User: The target is Gar1, a component of the H/ACA RNA-protein complex, from Methanobrevibacter: MSMNYLGTVLHISNSGKLIARSNTTPPSGAFIYNNDKNKVGKIANVFGPTKKPFIAINLFKSVDKNSFLSADDLYVSLNSQKRKRRGQHGKKKKKKN

The starting design is an antibody Fv: VH: QVQLQQSGAELVKPGASVKLSCKASGYNFTDYLLYWVKQRPGQGLEWIGEIIPSSGEANFNEKFKSKATLTVDKSSSTAYMQLSSLTSEDSAVYYCTRFRKRTYWGQGTLVTVSA VL: DIQMTQSPASLSVSVGETVTITCRASENIGEGLAWYQQKQGKSPQLLVYAAELLADGVPSRFSGSGSGTQYSLKINSLQSEDFGSYYCQHYYNLPFTFGGGTKLEIK

Structure prediction before any mutation:
Amino acid sequence: MSMNYLGTVLHISNSGKLIARSNTTPPSGAFIYNNDKNKVGKIANVFGPTKKPFIAINLFKSVDKNSFLSADDLYVSLNSQKRKRRGQHGKKKKKKN
Amino acid sequence: QVQLQQSGAELVKPGASVKLSCKASGYNFTDYLLYWVKQRPGQGLEWIGEIIPSSGEANFNEKFKSKATLTVDKSSSTAYMQLSSLTSEDSAVYYCTRFRKRTYWGQGTLVTVSA
Amino acid sequence: DIQMTQSPASLSVSVGETVTITCRASENIGEGLAWYQQKQGKSPQLLVYAAELLADGVPSRFSGSGSGTQYSLKINSLQSEDFGSYYCQHYYNLPFTFGGGTKLEIK
């Protein structure tokens, strides 16, 4: 499983998203993992400075949002973007809804 | 309190195998991955590999892939590392550690390989 | 594999001095970097994670900095308990390799 360090948790937003700070811009829609390699959600938005972006993450319903502490480490899957990109490019987006 | 209690020192012969243990307490064992580190006398630290206790999946530094085997026993909250085909290069202190911002290290296990 | 080049390998300094130890990664590690202190005969202990954040209980005279491939640990006003070995480690992707270490000795 190919995963790269994303950054650290800041807090839970008012809308219930997990907010993190990163030093790279991750692929949109990528799966997010905690330090123990458990899948916790997907990237919703990337915003703020290009070199040190904020990352909003939609947590899966099975994940307890209160289990996250400030500065907890998060990882991002490289393979989900490759699978998503190949599916979109293979269909040429020309037939996607 | 989080504690990682490692097994005692081992004196073993070249070509043998040894199985080191790391018993965890003070936290939910399956919630955190463990990794193992080698330190030869007077030398630096080397990352051997990691194990995910919930699944038993292990990942290794390529240097150690044929040397080390990592397992867990969830019922006893214990991780194991078996070292095979021992040589003098394997004489070292071996640590288990729970890696997070609140990192905890075992006390280390000295392995001495001597004819 | 990402290689971590740590310098200096050893350093002889006096109590009260300021020390900077550096690590260079062979690739961008996105500040996925930790610093450890190891006193003689003891297990390593975490000092800094995420390149700049102090672990709980670590004195403020320690600070980490850096980004991309270049990282530093700074120790202001050295105390007698600060002598020992220091290691960086990246945790950007597997394997999580260590730097070669820096032995900090009393002059």

Where does it sit?

Expert: The site spans target strand residues M3, N4, Y5, T8, A71 to D73 and Y75, and loop residues N23, N35 to K37, K52 and S70. The heavy chain faces N35 to K37, S70 and D72, while the light chain covers N4, Y5, N23, K52, A71 and Y75. Numbering runs sequentially along each chain, without an antibody scheme. Every structure and binding outcome here is a computer prediction, not a measurement.

User: The first trial is light-chain G30E, in CDR-L1, where the glycine grazes target Y5 and N23. What happens?

Expert: Predicted affinity is far lower than at the start, and the variant cannot be placed reliably on the target. An acidic side chain may suit this spot poorly.

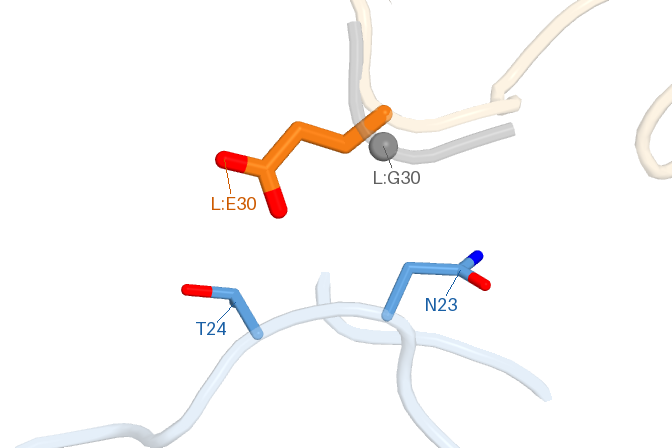
Light-chain G30E is shown near target N23 and T24, with the old residue gray, the new one orange and the target blue. Each close-up shows one of several predicted models, with close polar atoms joined by dashes; the text goes by what most predictions agree on, which may be fewer bonds.

User: Next come heavy-chain L33V and K101R with light-chain Y92K. L33 contacts target D36 and K37, and K101 bonds to S70 and D72. Y92 lies against target N4 and Y5, hydrogen-bonding to both.

Expert: Predicted affinity falls steeply. With no trustworthy structure and three simultaneous replacements, the cause stays open.

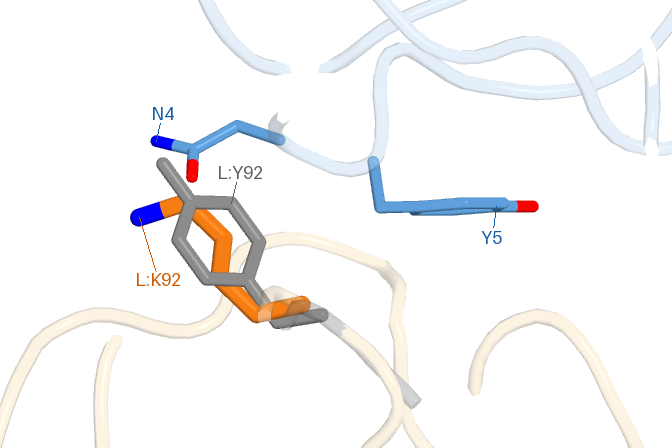
Light-chain Y92K is shown with target N4 and Y5.

User: What about heavy-chain E50D? This CDR-H2 glutamate forms a salt bridge with target K37.

Expert: Predicted affinity is much lower, and the binding geometry becomes uncertain. Aspartate keeps the charge but is one carbon shorter, so the bridge probably depends on reach.

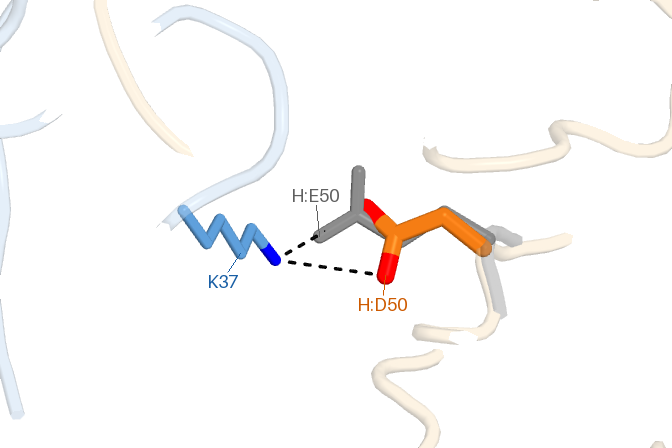
Heavy-chain E50D is shown with target K37.

User: Suppose heavy-chain L33Y and E50Y replace two partners of target K37, while light-chain F96N replaces a ring that brushes Y75.

Expert: The result is far lower predicted affinity, without a dependable structure. Removing the acid and crowding K37 with two rings are plausible causes, though neither is isolated.

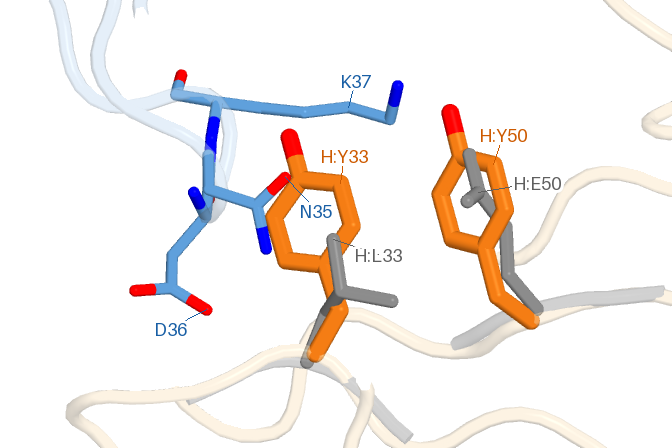
Heavy-chain L33Y and E50Y are laid onto the earlier design's pose beside target N35, D36 and K37.

User: And heavy-chain D31E with light-chain L94N? D31 skims target D36, and L94 has no consistent partner.

Expert: Predicted affinity is lower. E31 still only skims D36 and N94 finds no partner, so the contacts leave the loss unexplained.

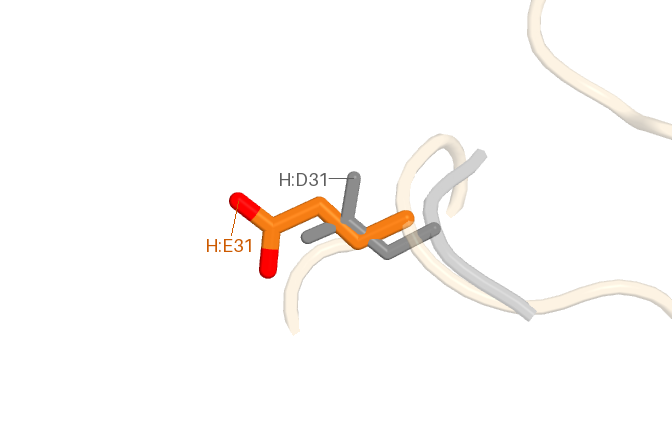
Heavy-chain D31E is shown, with no target residue close enough to draw.

User: This trial combines heavy-chain L33S and F99I with light-chain L94K. L33 rests against target K37, its backbone bonds to D36, and the F99 backbone bonds to N35. L94 is unengaged.

Expert: Predicted affinity drops. S33 adds a hydrogen bond to D36 but leaves K37, I99 loses N35, and K94 only grazes it. Heavy-chain I52 also comes off K37, and heavy-chain K101 loses its D72 bridge. These losses probably outweigh the new bond.

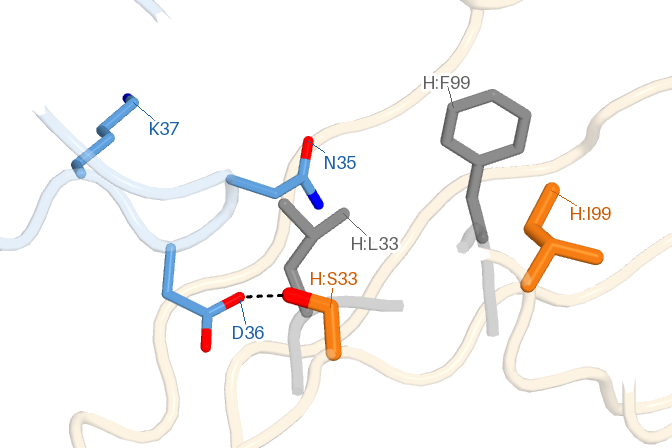
Heavy-chain L33S and F99I are shown with target N35, D36 and K37.

User: How about heavy-chain Y32H with light-chain E31G? Y32 brushes target D36, while E31 hydrogen-bonds to N23 and forms a salt bridge with K52.

Expert: Predicted affinity is higher, and this pair becomes the running best. H32 hydrogen-bonds to D36, while G31 keeps only faint contact with Y5 and N23. Histidine may place a donor better for the aspartate, and glycine may let CDR-L1 settle differently. Either could account for the gain.

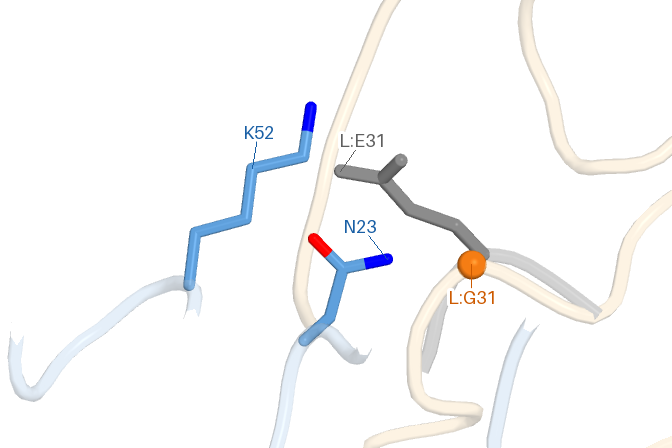
Light-chain E31G is shown with target N23 and K52.

User: On that design, what does light-chain Y91W do? This CDR-L3 tyrosine lies against target Y5, and its backbone bonds to Y75.

Expert: It lowers predicted affinity. The backbone bond survives, but the larger ring rests on D73 instead of Y5. That suggests the contact with Y5 is worth keeping.

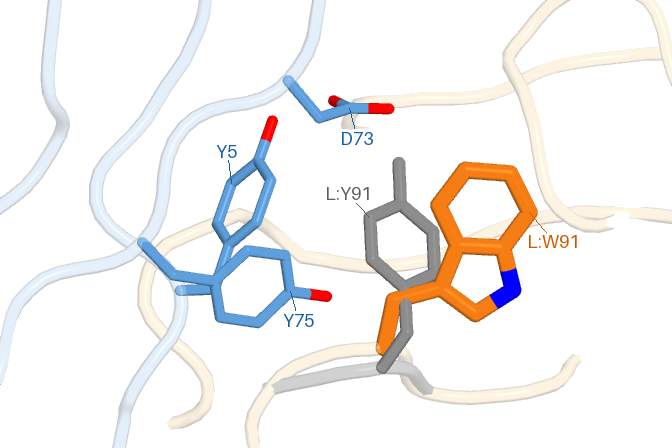
Light-chain Y91W is shown with target Y5, D73 and Y75.

User: Take heavy-chain R100I with light-chain G30R and F96Y. In the running best, R100 contacts target N35 and pairs with D72, the G30 backbone bonds to N23, and F96 grazes Y75.

Expert: Predicted affinity goes down. R30 keeps its bond and reaches T24, Y96 bonds to K37, and heavy-chain R102 takes over D72 as I100 retains only faint contacts. However, heavy-chain I52 loses K37 and light-chain Y91 loses its bond to Y75. The new contacts seem to come at the expense of established ones.

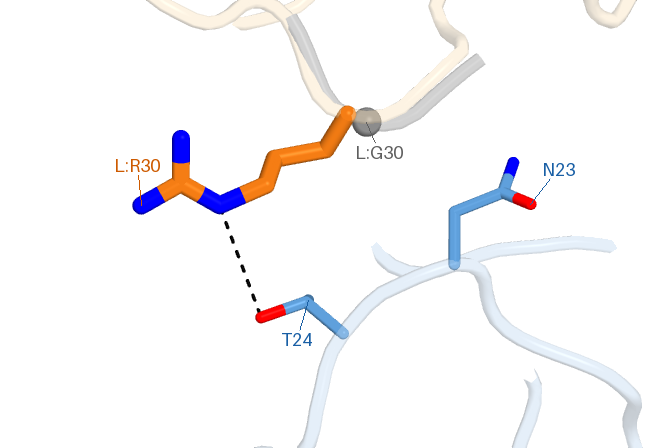
Light-chain G30R is shown with target N23 and T24.

User: What of light-chain Y49P and A50T? Y49, in the framework, leans on target A71, and A50 in CDR-L2 skims Y5 and T8.

Expert: Predicted affinity is lower here. P49 leaves the target, and T50 just brushes Y5 and D73. Two salt bridges vanish: heavy-chain K101 to target D72, and light-chain E52 to target K52. Proline may distort the backbone leading into CDR-L2, though its effect is not separated from threonine's.

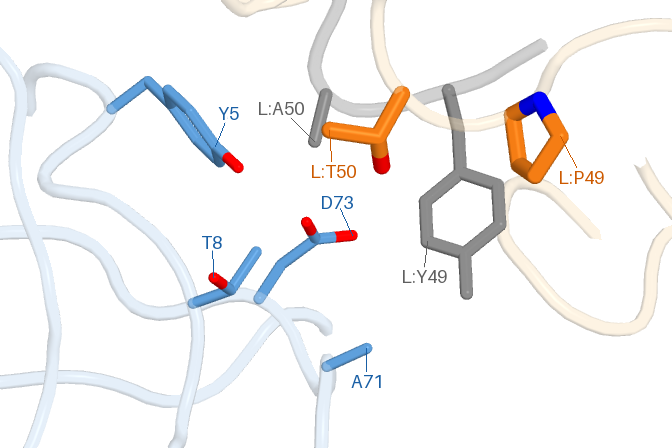
Light-chain Y49P and A50T are shown with target Y5, T8, A71 and D73.

User: And light-chain G30D alone, where the backbone bonds to target N23?

Expert: Predicted affinity declines. D30 keeps that bond and meets T24, but heavy-chain K101 loses its D72 bridge. Both acids tried here fare poorly, suggesting that negative charge is unwelcome, although the local contacts do not show why.

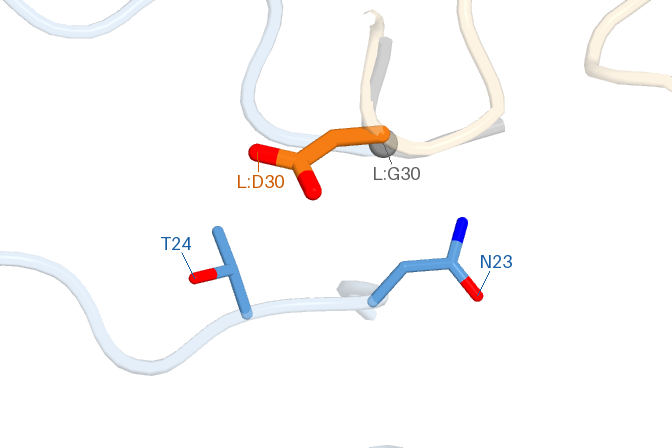
Light-chain G30D is shown with target N23 and T24.

User: Now consider heavy-chain L33V, F99R and K101R. L33 contacts target D36 and K37, and the F99 backbone bonds to N35. K101 bonds to the S70 backbone, touches A71 and pairs with D72.

Expert: Predicted affinity rises, and all three enter the running best. R99 keeps the backbone bond, adds another hydrogen bond to N35 and forms a salt bridge with D73. V33 holds D36 but releases K37, while R101 holds S70 and A71 but releases D72.

Arginine's long, charged side chain suits the amide and acid it meets from position 99, making it a likely but unproven contributor. L33V and K101R also appeared in the second trial, which casts suspicion on light-chain Y92K there, though the backgrounds differ.

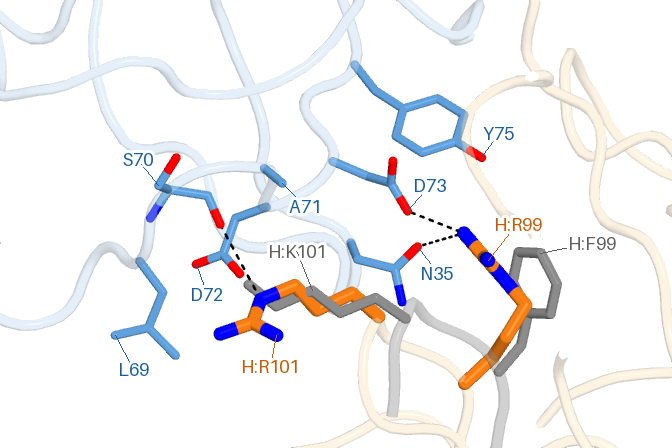
Heavy-chain F99R and K101R are shown with target N35, S70, A71, D72, D73 and Y75.

User: What follows from heavy-chain V33I with light-chain Y91K? V33 sits against target D36, and Y91 contacts Y5 and bonds to Y75.

Expert: Lower predicted affinity. I33 adds contact with K37 and heavy-chain R99 gains a bond to Y75, but K91 keeps only its backbone bond. As with tryptophan at this position, losing Y5 may be the cost.

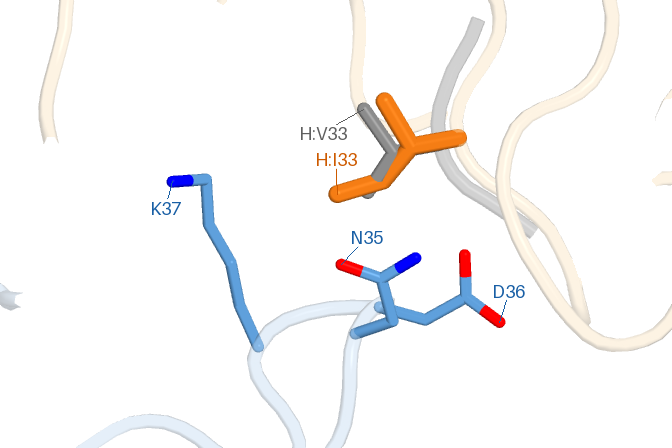
Heavy-chain V33I is shown with target N35, D36 and K37.

User: Next are heavy-chain I52G and R101Y with light-chain Y92R. I52 rests on target K37, R101 engages S70 and A71, and Y92 grips N4 and Y5.

Expert: Predicted affinity is far lower. G52 loses K37, and Y101 lies against A71 and D72 without the S70 bond. R92 keeps the backbone bond to Y5 and some N4 contact, but loses the Y5 packing and cedes the N4 hydrogen bond to light-chain N93. Light-chain G30 also loses its N23 bond. Weakening several anchors together probably explains the large drop.

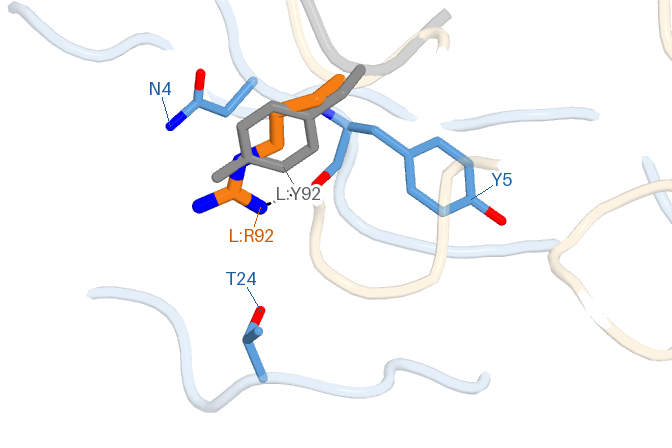
Light-chain Y92R is shown with target N4, Y5 and T24.

User: How does heavy-chain R99T fare with light-chain L53Y and Y92L? R99 holds target N35 and D73, L53 skims A71, and Y92 holds N4 and Y5.

Expert: Predicted affinity decreases. T99 merely brushes N35, and Y53 makes faint contacts with T8, R21 and K52. L92 keeps its backbone bond but loses the Y5 packing, with light-chain N93 again bonding to N4. Losing the arginine's bonds, the aromatic ring, or both could be responsible.

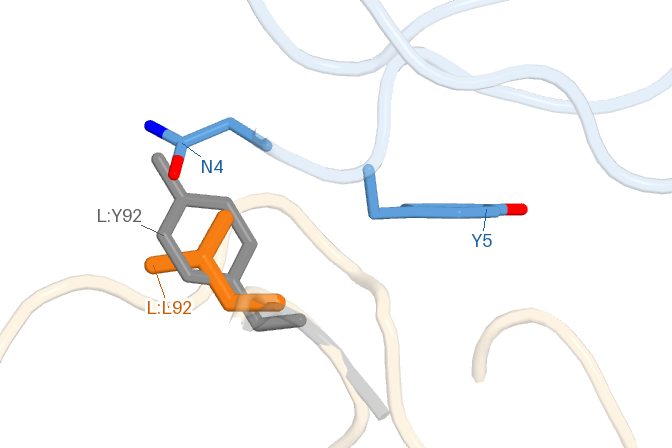
Light-chain Y92L is shown with target N4 and Y5.

User: What about light-chain Y49L, replacing the ring against target A71?

Expert: Predicted affinity is higher, so L49 joins the running best. Leucine only grazes A71, and the contacts do not explain the gain. It may relieve crowding while preserving a backbone shape that proline could not.

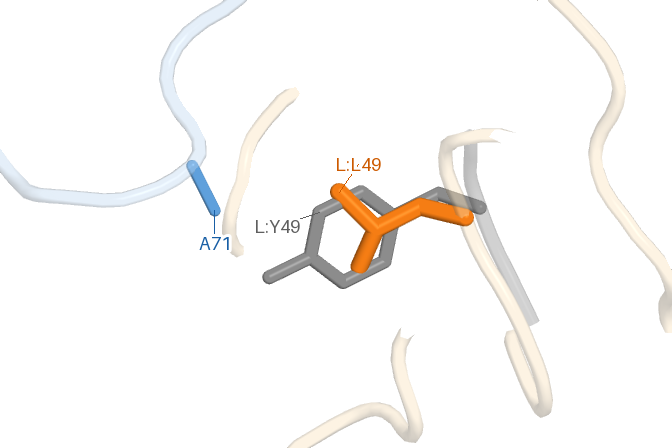
Light-chain Y49L is shown with target A71.

User: And light-chain G30Y with Y92F? The G30 backbone bonds to target N23, while Y92 lies against N4 and Y5 and bonds to both.

Expert: Predicted affinity is about the same, and the running best stands. Y30 keeps its bond and rests against N23 and T24, while heavy-chain R100 gains a bridge to D36. F92 loses the N4 hydrogen bond but retains the packing and backbone bond. The ring may matter more than its hydroxyl, although gains elsewhere could mask a loss.

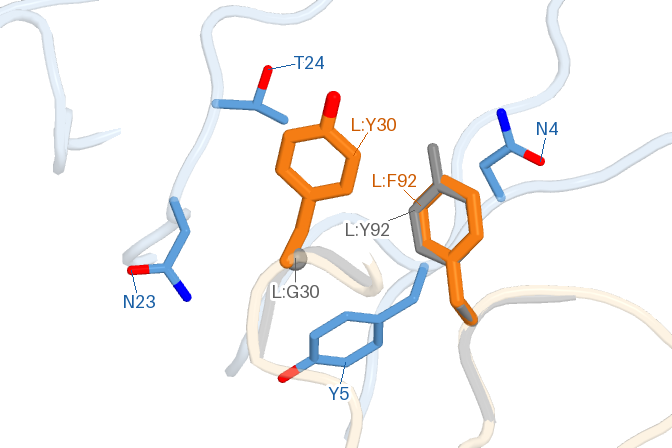
Light-chain G30Y and Y92F are shown with target N4, Y5, N23 and T24.

User: Which design is best overall?

Expert: It carries heavy-chain Y32H, L33V, F99R and K101R with light-chain E31G and Y49L. Its predicted affinity is far higher than at the start, and its interface is modelled with confidence.

Its sequence is: VH: QVQLQQSGAELVKPGASVKLSCKASGYNFTDHVLYWVKQRPGQGLEWIGEIIPSSGEANFNEKFKSKATLTVDKSSSTAYMQLSSLTSEDSAVYYCTRRRRRTYWGQGTLVTVSA VL: DIQMTQSPASLSVSVGETVTITCRASENIGGGLAWYQQKQGKSPQLLVLAAELLADGVPSRFSGSGSGTQYSLKINSLQSEDFGSYYCQHYYNLPFTFGGGTKLEIK

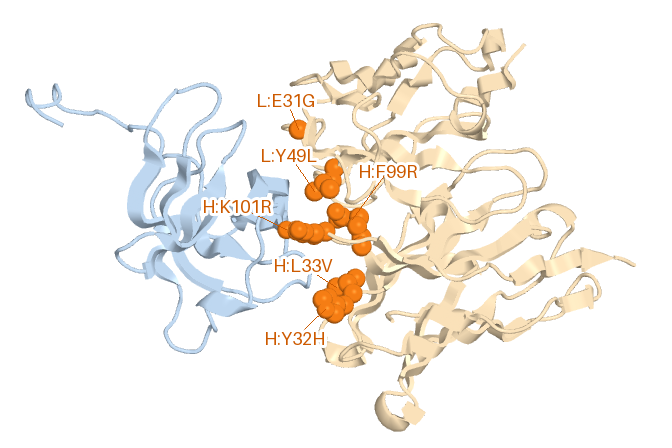
The final complex shows the target in pale blue, the binder in pale orange and the side chains that differ from the start as orange spheres.

User: What does this target want from a binder?

Expert: On the heavy chain, the predictions favor a full-length glutamate at 50 and hydrophobic I52 around target K37. They favor a hydrogen-bonding H32 and compact V33 at D36, R99 reaching N35 and D73, and a long basic side chain at 101 bonding to the S70 backbone. Support for several of these comes only from combined replacements.

On the light chain, they favor tyrosine at 91 and an aromatic ring at 92 against target Y5, with backbone bonds to Y75 and Y5 respectively. Leucine is preferred at 49. In the best design, glycines occupy 30 and 31, the G30 backbone bonds to N23, and E52 pairs with target K52.

The predictions argue against shortening heavy-chain E50, placing an acid at light-chain 30 or tryptophan at light-chain 91, and probably against non-aromatic residues at light-chain 91 and 92. Extra contacts do not reliably raise predicted affinity, particularly when established ones are lost.